# Designing a nanobody against archaeal ribosomal protein S15

The surface this nanobody covers is a patch of helices and loops, where acidic side chains lie among hydrophobic ones. It belongs to the archaeal 30S ribosomal protein S15.

Target sequence: MARWKTGKRPSKGRRPPAQPQKRIKKLNESRQVHFKYDLSRILSETDLEEGQKNSLTASLLVISTRRGIAEAKEYLKGKVEDGVIDESLYDKITSLLDRYSKWR

Starting nanobody: QVQLQESGGGLVQPGGSLRLSCAASGSDTRFNMMGWYRQDPGKGRELVALITRGGRIKYAGSVKGRFTISRDNAKNTVYLEMSSLKPEDTAVYYCNAERRRLGKPRQDFWGQGTQVTVSS

A model of the two together, with the target as the first chain:
């Protein structure tokens, strides 16, 4: 029994317009222990004082989990401009932040 | 344009004290490091003291324990408190500031110098 198609051709499926997503890259909290470990190895190769290493680690964890990776990088940029870290250390830590990040 | 203006030099007796100041003015005066160098007649400039914006300090061995460097980041000013001055401290003292920005060459700025003379 043949079925009639009497209407217009179906239009191709139309996705709703993508809503602007306010996603922010943040540190992946399930990988936070490994991030801390790798960060500690990076910092152990520097001449920073232990208090400075602890402060950097604590600040990076809070900023990257609560605000985002971009804000953590801006924090580190300020540390370069203030002479706390050099550009080589900046590059290493920002690469590590990117490795352990995820969209939220 | 950055300008560094030193003040506080002069003549002092051995054992005396002086306080040098250096104020930075101009555009983009956020310096990662400020400090003092000195130059004896006929010699090159030698480091006296450095201080980072974050507060890390380095002294030349010959002044450690006698000189104190500090900075006021809000005023873009670096200070050198010199005590227990010796004739060997006689020199022109130069203010230095270093500016770093990511991906840009390091820039150094120098003041014109201020004379410190330690003599009887």
């Amino acid at each position: 029994m043949a079925r009639w198609k009497t209407g217009k051709r179906p239009s191709k499926g139309r996705r709703p317009p993508a809503q602007p997503q306010k996603r922010i890259k943040k540190l992946n909290e399930s990988r936070q222990v490994h991030f801390k470990y790798d960060l500690s190895r990076i910092l152990s190769e520097t001449d920073l004082e232990e208090g400075q290493k602890n402060s950097l680690t604590a600040s990076l964890l809070v900023i990257s989990t609560r605000r985002g990776i971009a804000e953590a990088k801006e924090y580190l940029k300020g540390k370069v401009e203030d002479g706390v870290i050099d550009e080589s250390l900046y590059d290493k830590i920002t690469s590590l932040l990117d490795r352990y990040s995820k969209w939220r | 344009q950055v300008q560094l203006q030193e003040s506080g030099g002069g003549l002092v007796q051995p054992g005396g004290s002086l306080r040098l100041s250096c104020a930075a003015s101009g555009s983009d005066t956020r310096f990662n490091m400020m400090g003092w160098y000195r130059q004896d007649p006929g010699k090159g400039r030698e480091l006296v003291a450095l201080i980072t914006r974050g507060g890390r300090i380095k002294y030349a061995g010959s002044v450690k324990g006698r000189f104190t460097i500090s900075r006021d980041n809000a005023k873009n000013t670096v200070y050198l408190e010199m005590s227990s001055l010796k004739p060997e401290d006689t020199a022109v003292y130069y203010c230095n500031a270093e500016r770093r920005r990511l991906g840009k060459p390091r820039q150094d700025f120098w003041g014109q110098g201020t004379q410190v003379t330690v003599s009887s």

All structures and outcomes here are computed, with no binding measurement behind them. Residues are numbered sequentially along each chain, without an antibody numbering scheme. Each design makes one substitution in the template, the best design so far. The first template is the starting nanobody, which cannot be placed reliably on the target.

## Leucine 102 to tyrosine

Binder Leu102, in the CDR3 loop, has no dependable contacts to begin with. The tyrosine design is a poorer predicted binder and is set aside. Its placement also remains uncertain, so contacts cannot explain the difference.

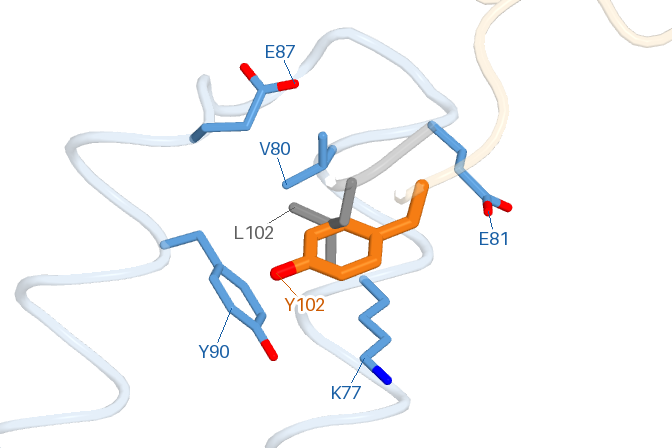
Leucine 102 to tyrosine near target Lys77, Val80 and Tyr90, with the old side chain gray, the new one orange and target residues blue. In every panel, a dashed line is a polar contact in that particular model; the text counts only contacts that most of the models share.

## Leucine 102 to valine

The same unplaced leucine now becomes a shorter, branched residue. This is predicted to boost binding, and the design becomes the template. A defined pose emerges, with Val102 against target Lys77, Val80 and Tyr90. This largely hydrophobic spot probably fits a compact side chain better than leucine or tyrosine.

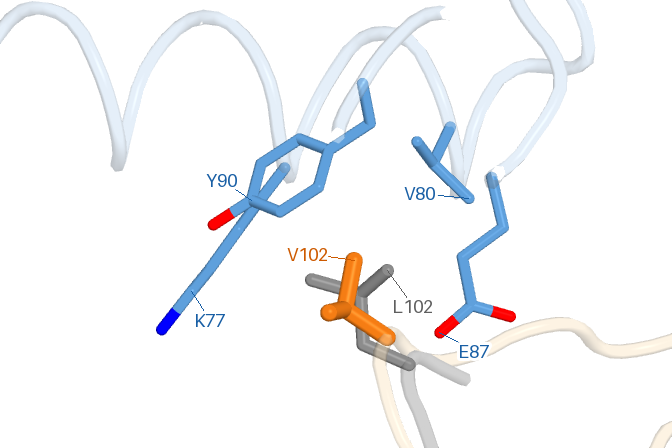
Leucine 102 to valine, with target Lys77, Val80 and Tyr90.

## Arginine 56 to isoleucine

In CDR2, Arg56 only brushes target Asp47, Leu48 and Gln52. Isoleucine leaves predicted binding about level, so the template stays. Ile56 grazes target Gly83 and Val84, and binder Arg53 gains a backbone hydrogen bond with target Asp82. One marginal contact seems to replace another.

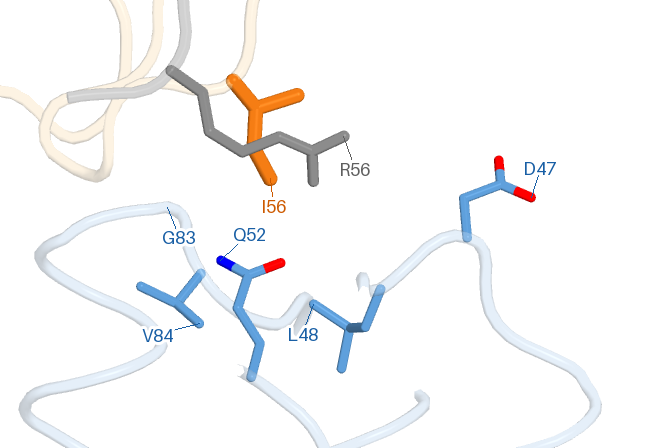
Arginine 56 to isoleucine, with target Asp47, Leu48, Gln52, Gly83 and Val84.

## Arginine 53 to glutamate

Arg53, also in CDR2, rests against target Asp82 and forms a salt bridge with it. The calculation strongly disfavors glutamate, and arginine stays. The binder loses its defined pose, plausibly because an attraction has become a repulsion between negative charges.

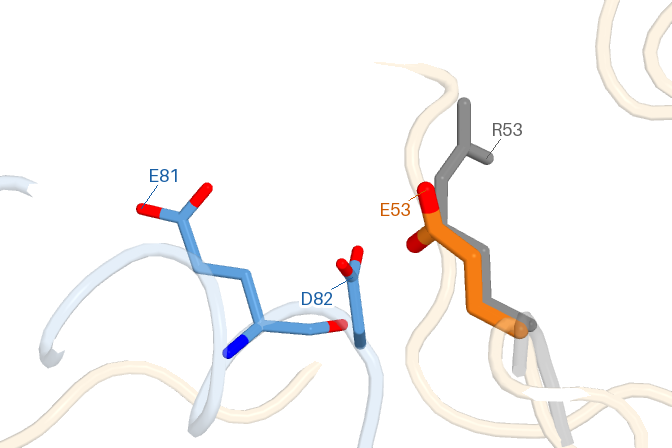
Arginine 53 to glutamate, laid onto the earlier design's pose beside target Glu81 and Asp82.

## Arginine 53 to leucine

Here the partner of target Asp82 becomes uncharged and hydrophobic. The result is a far poorer predicted binder and is dropped. Again no reliable pose is found. Repulsion alone therefore cannot explain both results: this template appears to need arginine's charge or reach.

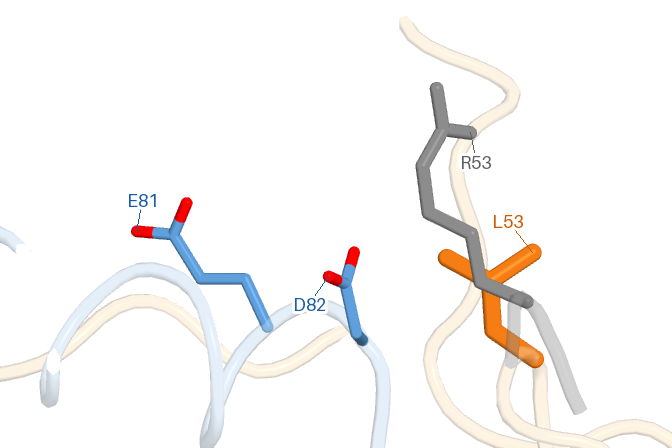
Arginine 53 to leucine, with target Glu81 and Asp82.

## Glycine 103 to glutamine

The backbone of Gly103, in CDR3, hydrogen-bonds to target Glu87. Glutamine is expected to hurt greatly, so glycine is kept. The binder's placement becomes uncertain. Glycine may permit a backbone shape, or a close approach, that a side chain prevents.

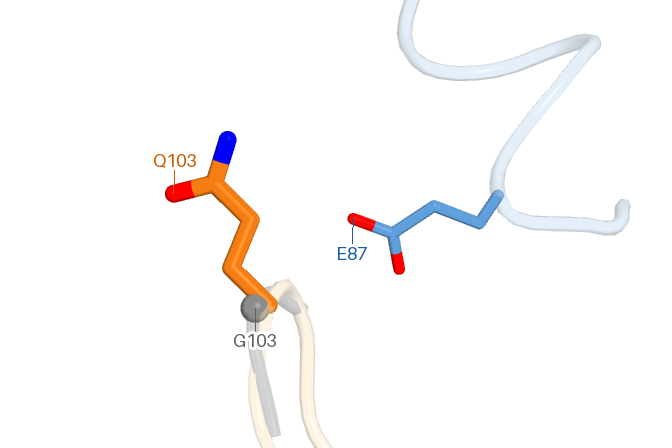
Glycine 103 to glutamine, with target Glu87.

## Asparagine 32 to serine

Asn32, in CDR1, makes a backbone-to-backbone hydrogen bond with target Glu81. Serine is favored by the calculation and enters the template. Ser32 also bonds to the Glu81 backbone. Meanwhile binder Thr52 meets target Gly83, Arg53 gains a backbone bond with target Asp82, and Arg56 settles against target Leu48. The smaller residue may let CDR2 sit closer.

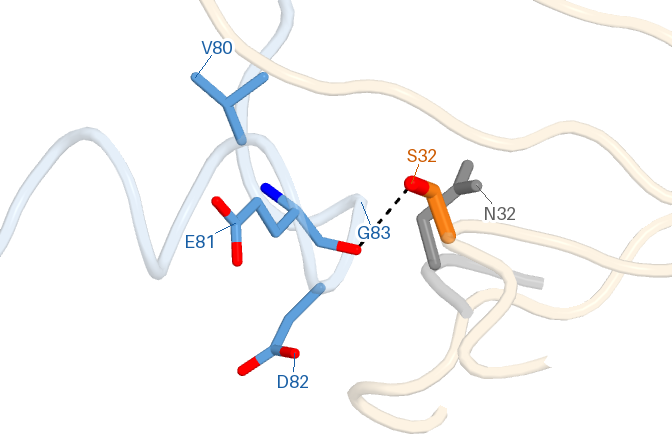
Asparagine 32 to serine, with target Val80, Glu81, Asp82 and Gly83.

## Arginine 56 to leucine

Binder Arg56 now lies against target Asp47, Leu48 and Gln52, with a salt bridge to Asp47 and a hydrogen bond to its backbone. Leucine makes little predicted difference and is not kept. Leu56 has no lasting contact, and binder Arg30 loses its bridge to target Asp82. Binder Lys58 takes over the Asp47 bridge, perhaps compensating.

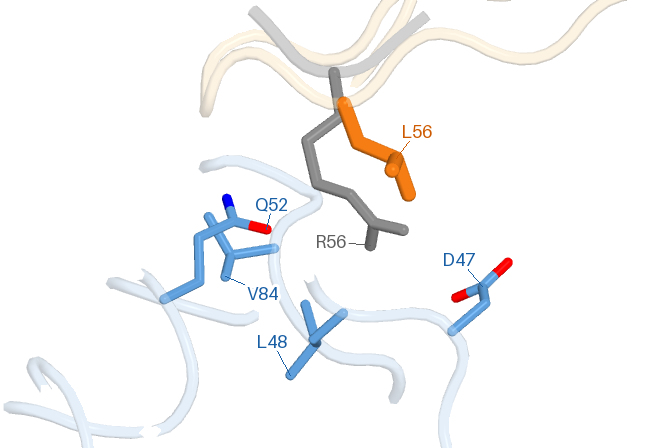
Arginine 56 to leucine, with target Asp47, Leu48 and Gln52.

## Serine 32 to histidine

Binder Ser32 hydrogen-bonds to the backbone of target Glu81. Histidine is predicted to diminish binding, so serine remains. His32 bonds backbone to backbone with Glu81 and presses against Glu81 and Gly83, but binder Arg56 leaves target Leu48 and Gln52. As with asparagine, extra bulk may hold CDR2 away.

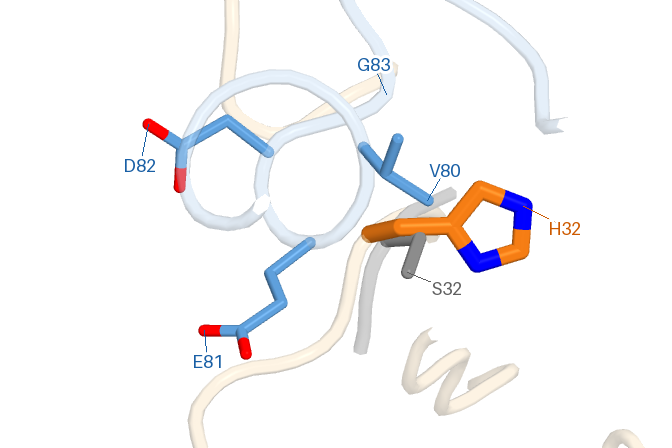
Serine 32 to histidine, with target Glu81 and Gly83.

## Arginine 56 to glutamate

This substitution reverses the charge of the binder residue touching target Asp47, Leu48 and Gln52. Predicted binding hardly moves, and the template stands. Glu56 merely skims Gln52, suggesting that the Asp47 salt bridge contributes little.

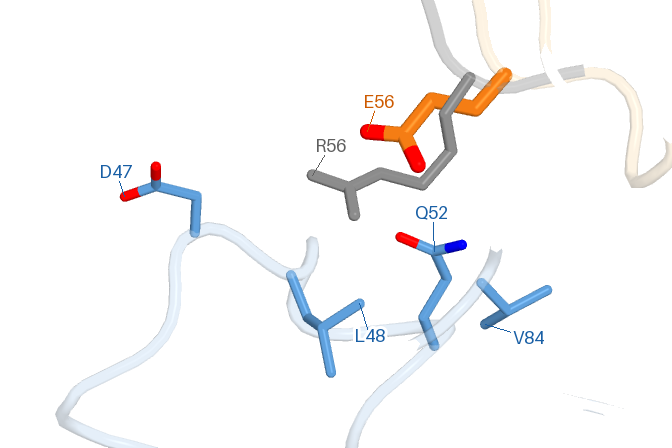
Arginine 56 to glutamate, with target Asp47, Leu48 and Gln52.

## Arginine 30 to lysine

Arg30, in CDR1, forms a salt bridge with target Asp82. The calculation is indifferent to lysine, so arginine stays. Lys30 keeps the charge but holds no persistent contact, which suggests this bridge is dispensable.

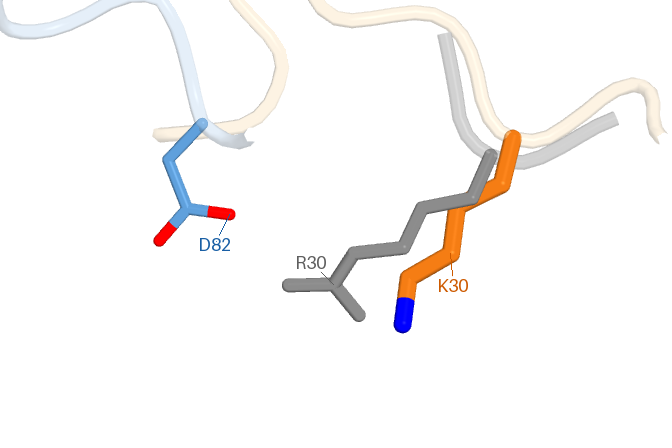
Arginine 30 to lysine, with target Asp82.

## Arginine 30 to leucine

Leucine removes the charge that binder Arg30 offers to target Asp82. The design is a comparable predicted binder and is not carried forward. Leu30 makes no stable contact, and the interface rearranges. Binder Lys58 bridges to target Asp47, and binder Arg100 and Arg106 engage target Glu87. Binder Arg56, Arg101 and Gly103 lose contacts with target Leu48, Glu81 and Glu87, respectively. Gains and losses may cancel.

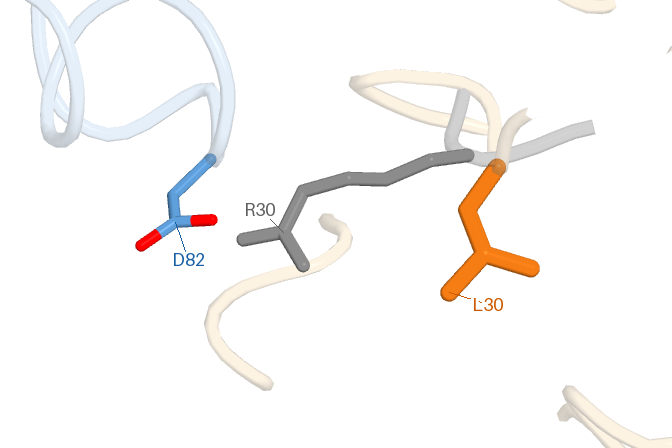
Arginine 30 to leucine, with target Asp82.

## Arginine 100 to tryptophan

Arg100, in CDR3, touches target Val80 and Asp86 and hydrogen-bonds to the backbone of Ile85. Tryptophan is predicted to boost binding greatly, giving a new template. Trp100 lies against target Gly83, and binder Thr52 gains a hydrogen bond to that residue's backbone. Binder Arg56 exchanges target Gln52 for Val84. Glycine leaves its backbone exposed, probably offering a good seat for a flat ring.

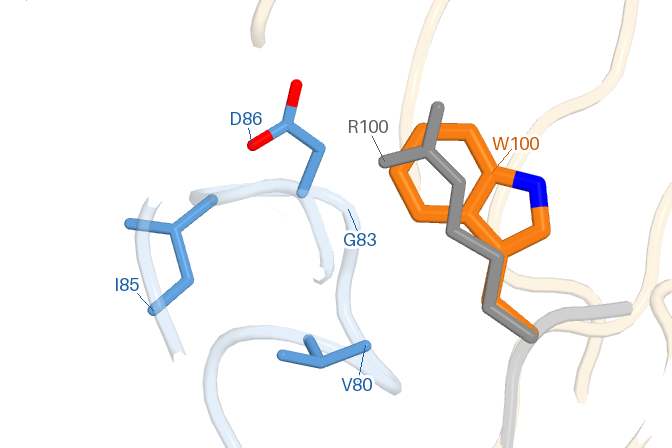
Arginine 100 to tryptophan, with target Val80, Gly83, Ile85 and Asp86.

## Tryptophan 100 to leucine

The binder's ring on target Gly83 gives way to a smaller hydrophobic side chain. This is strongly disfavored by the calculation, and tryptophan stays. Leu100 only grazes target Val80 and Glu81, and binder Thr52 loses its bond to Gly83. Tryptophan's broad shape seems to matter beyond hydrophobicity alone.

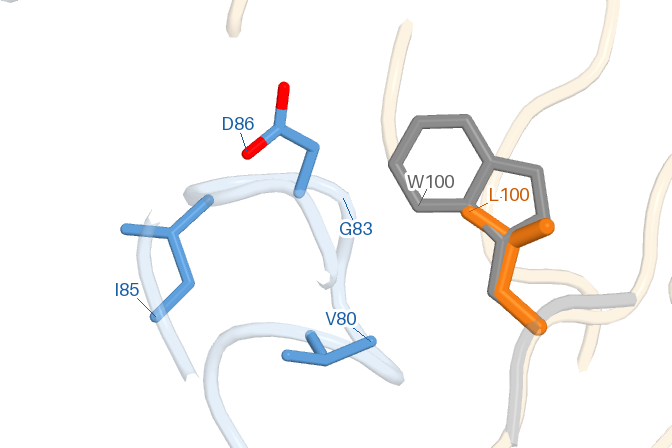
Tryptophan 100 to leucine, with target Val80 and Gly83.

## Arginine 56 to glycine

In this template, binder Arg56 bridges to target Asp47, contacts Leu48 and Val84, and bonds to the Val84 backbone. Removing its side chain is expected to be roughly neutral, and the template is unchanged. Gly56 has no lasting contact, and binder Thr52 loses its bond to target Gly83. A residue can evidently look well connected while contributing little.

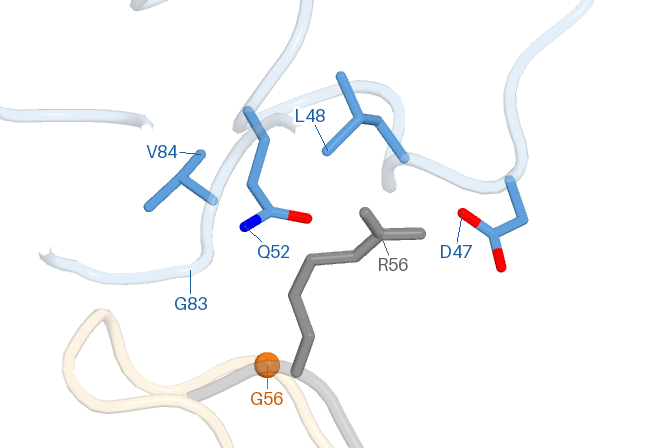
Arginine 56 to glycine, with target Asp47, Leu48 and Val84.

## Threonine 52 to histidine

Thr52, in CDR2, sits against target Gly83 and hydrogen-bonds to its backbone. Histidine is expected to hurt and is not adopted. His52 touches Gly83 without the bond, binder Arg56 leaves target Leu48 and Val84, and binder Arg30 gains a bridge to target Glu81. Since the bond and the Arg56 contacts are expendable in other designs, crowding by the ring is a likelier cause.

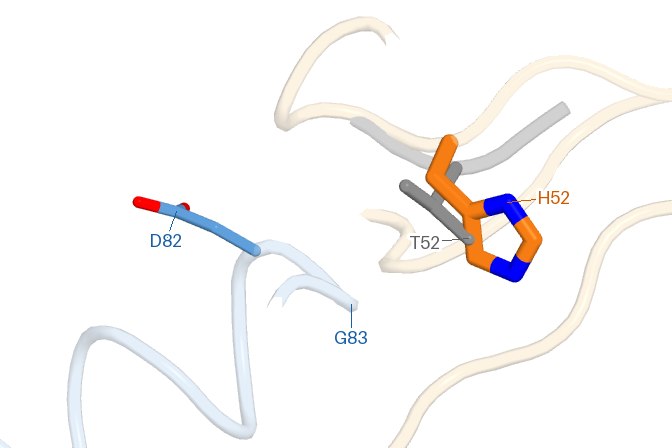
Threonine 52 to histidine, with target Asp82 and Gly83.

## Phenylalanine 31 to leucine

Phe31, in CDR1, makes only glancing contact with target Glu81. With leucine, predicted binding is much the same, so phenylalanine remains. Leu31 is equally peripheral, which probably explains the tolerance. Binder Arg30 gains a bridge to target Glu81, while Thr52 loses its bond to target Gly83.

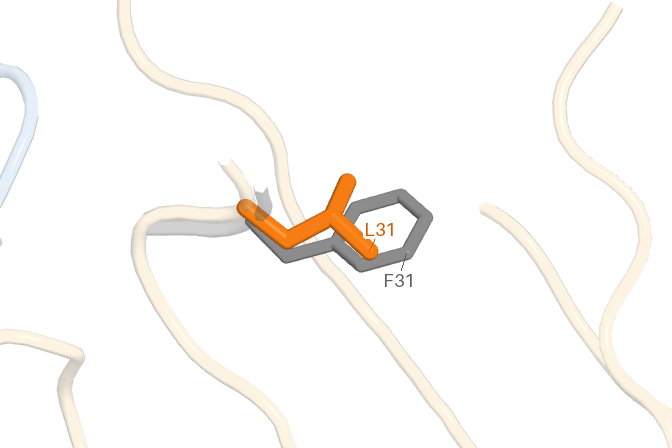
Phenylalanine 31 to leucine, with no target residue close enough to be drawn.

## Arginine 101 to isoleucine

Arg101, in CDR3, leans against target Glu81. Isoleucine is expected neither to help nor to hurt, and the template holds. Ile101 brushes target Glu81 and Glu87, and binder Arg53 loses its salt bridge with target Asp82. That bridge may matter less with Ser32 and Trp100 present.

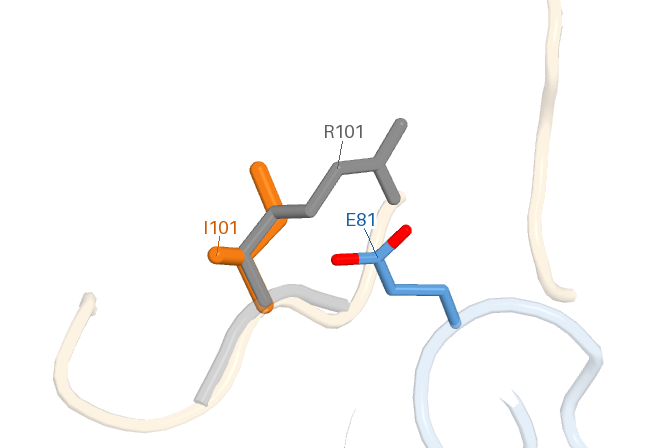
Arginine 101 to isoleucine, with target Glu81.

## The resulting design

The best design combines leucine 102 to valine, asparagine 32 to serine and arginine 100 to tryptophan. It is a far better predicted binder than the start, though its modelled interface is only moderately certain.

Final nanobody: QVQLQESGGGLVQPGGSLRLSCAASGSDTRFSMMGWYRQDPGKGRELVALITRGGRIKYAGSVKGRFTISRDNAKNTVYLEMSSLKPEDTAVYYCNAERWRVGKPRQDFWGQGTQVTVSS

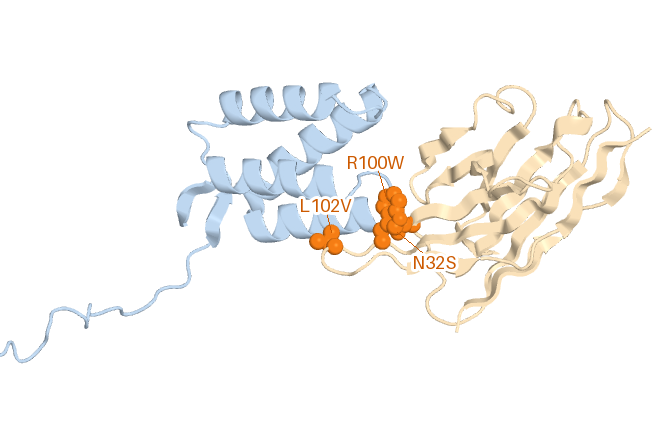
The final complex, with the target pale blue, the binder pale orange and side chains that differ from the start as orange spheres.

## What this target wants from a binder

The predictions favor a close fit along target Val80 to Glu87. They favor a broad aromatic side chain at binder position 100, over target Gly83, and a compact hydrophobic one at 102, against target Lys77, Val80 and Tyr90. Small hydroxyl-bearing residues suit positions 32 and 52, beside the backbone of target Glu81 and Gly83. Arginine is preferred at 53, facing target Asp82, and glycine at 103, beside target Glu87, although both are varied only in an early template.

Binder positions 30, 31, 56 and 101 tolerate every substitution tried, so a salt bridge alone does not mark a residue as important. The predictions argue against histidine at 32 or 52, glutamate or leucine at 53, leucine at 100, larger side chains at 102 and glutamine at 103.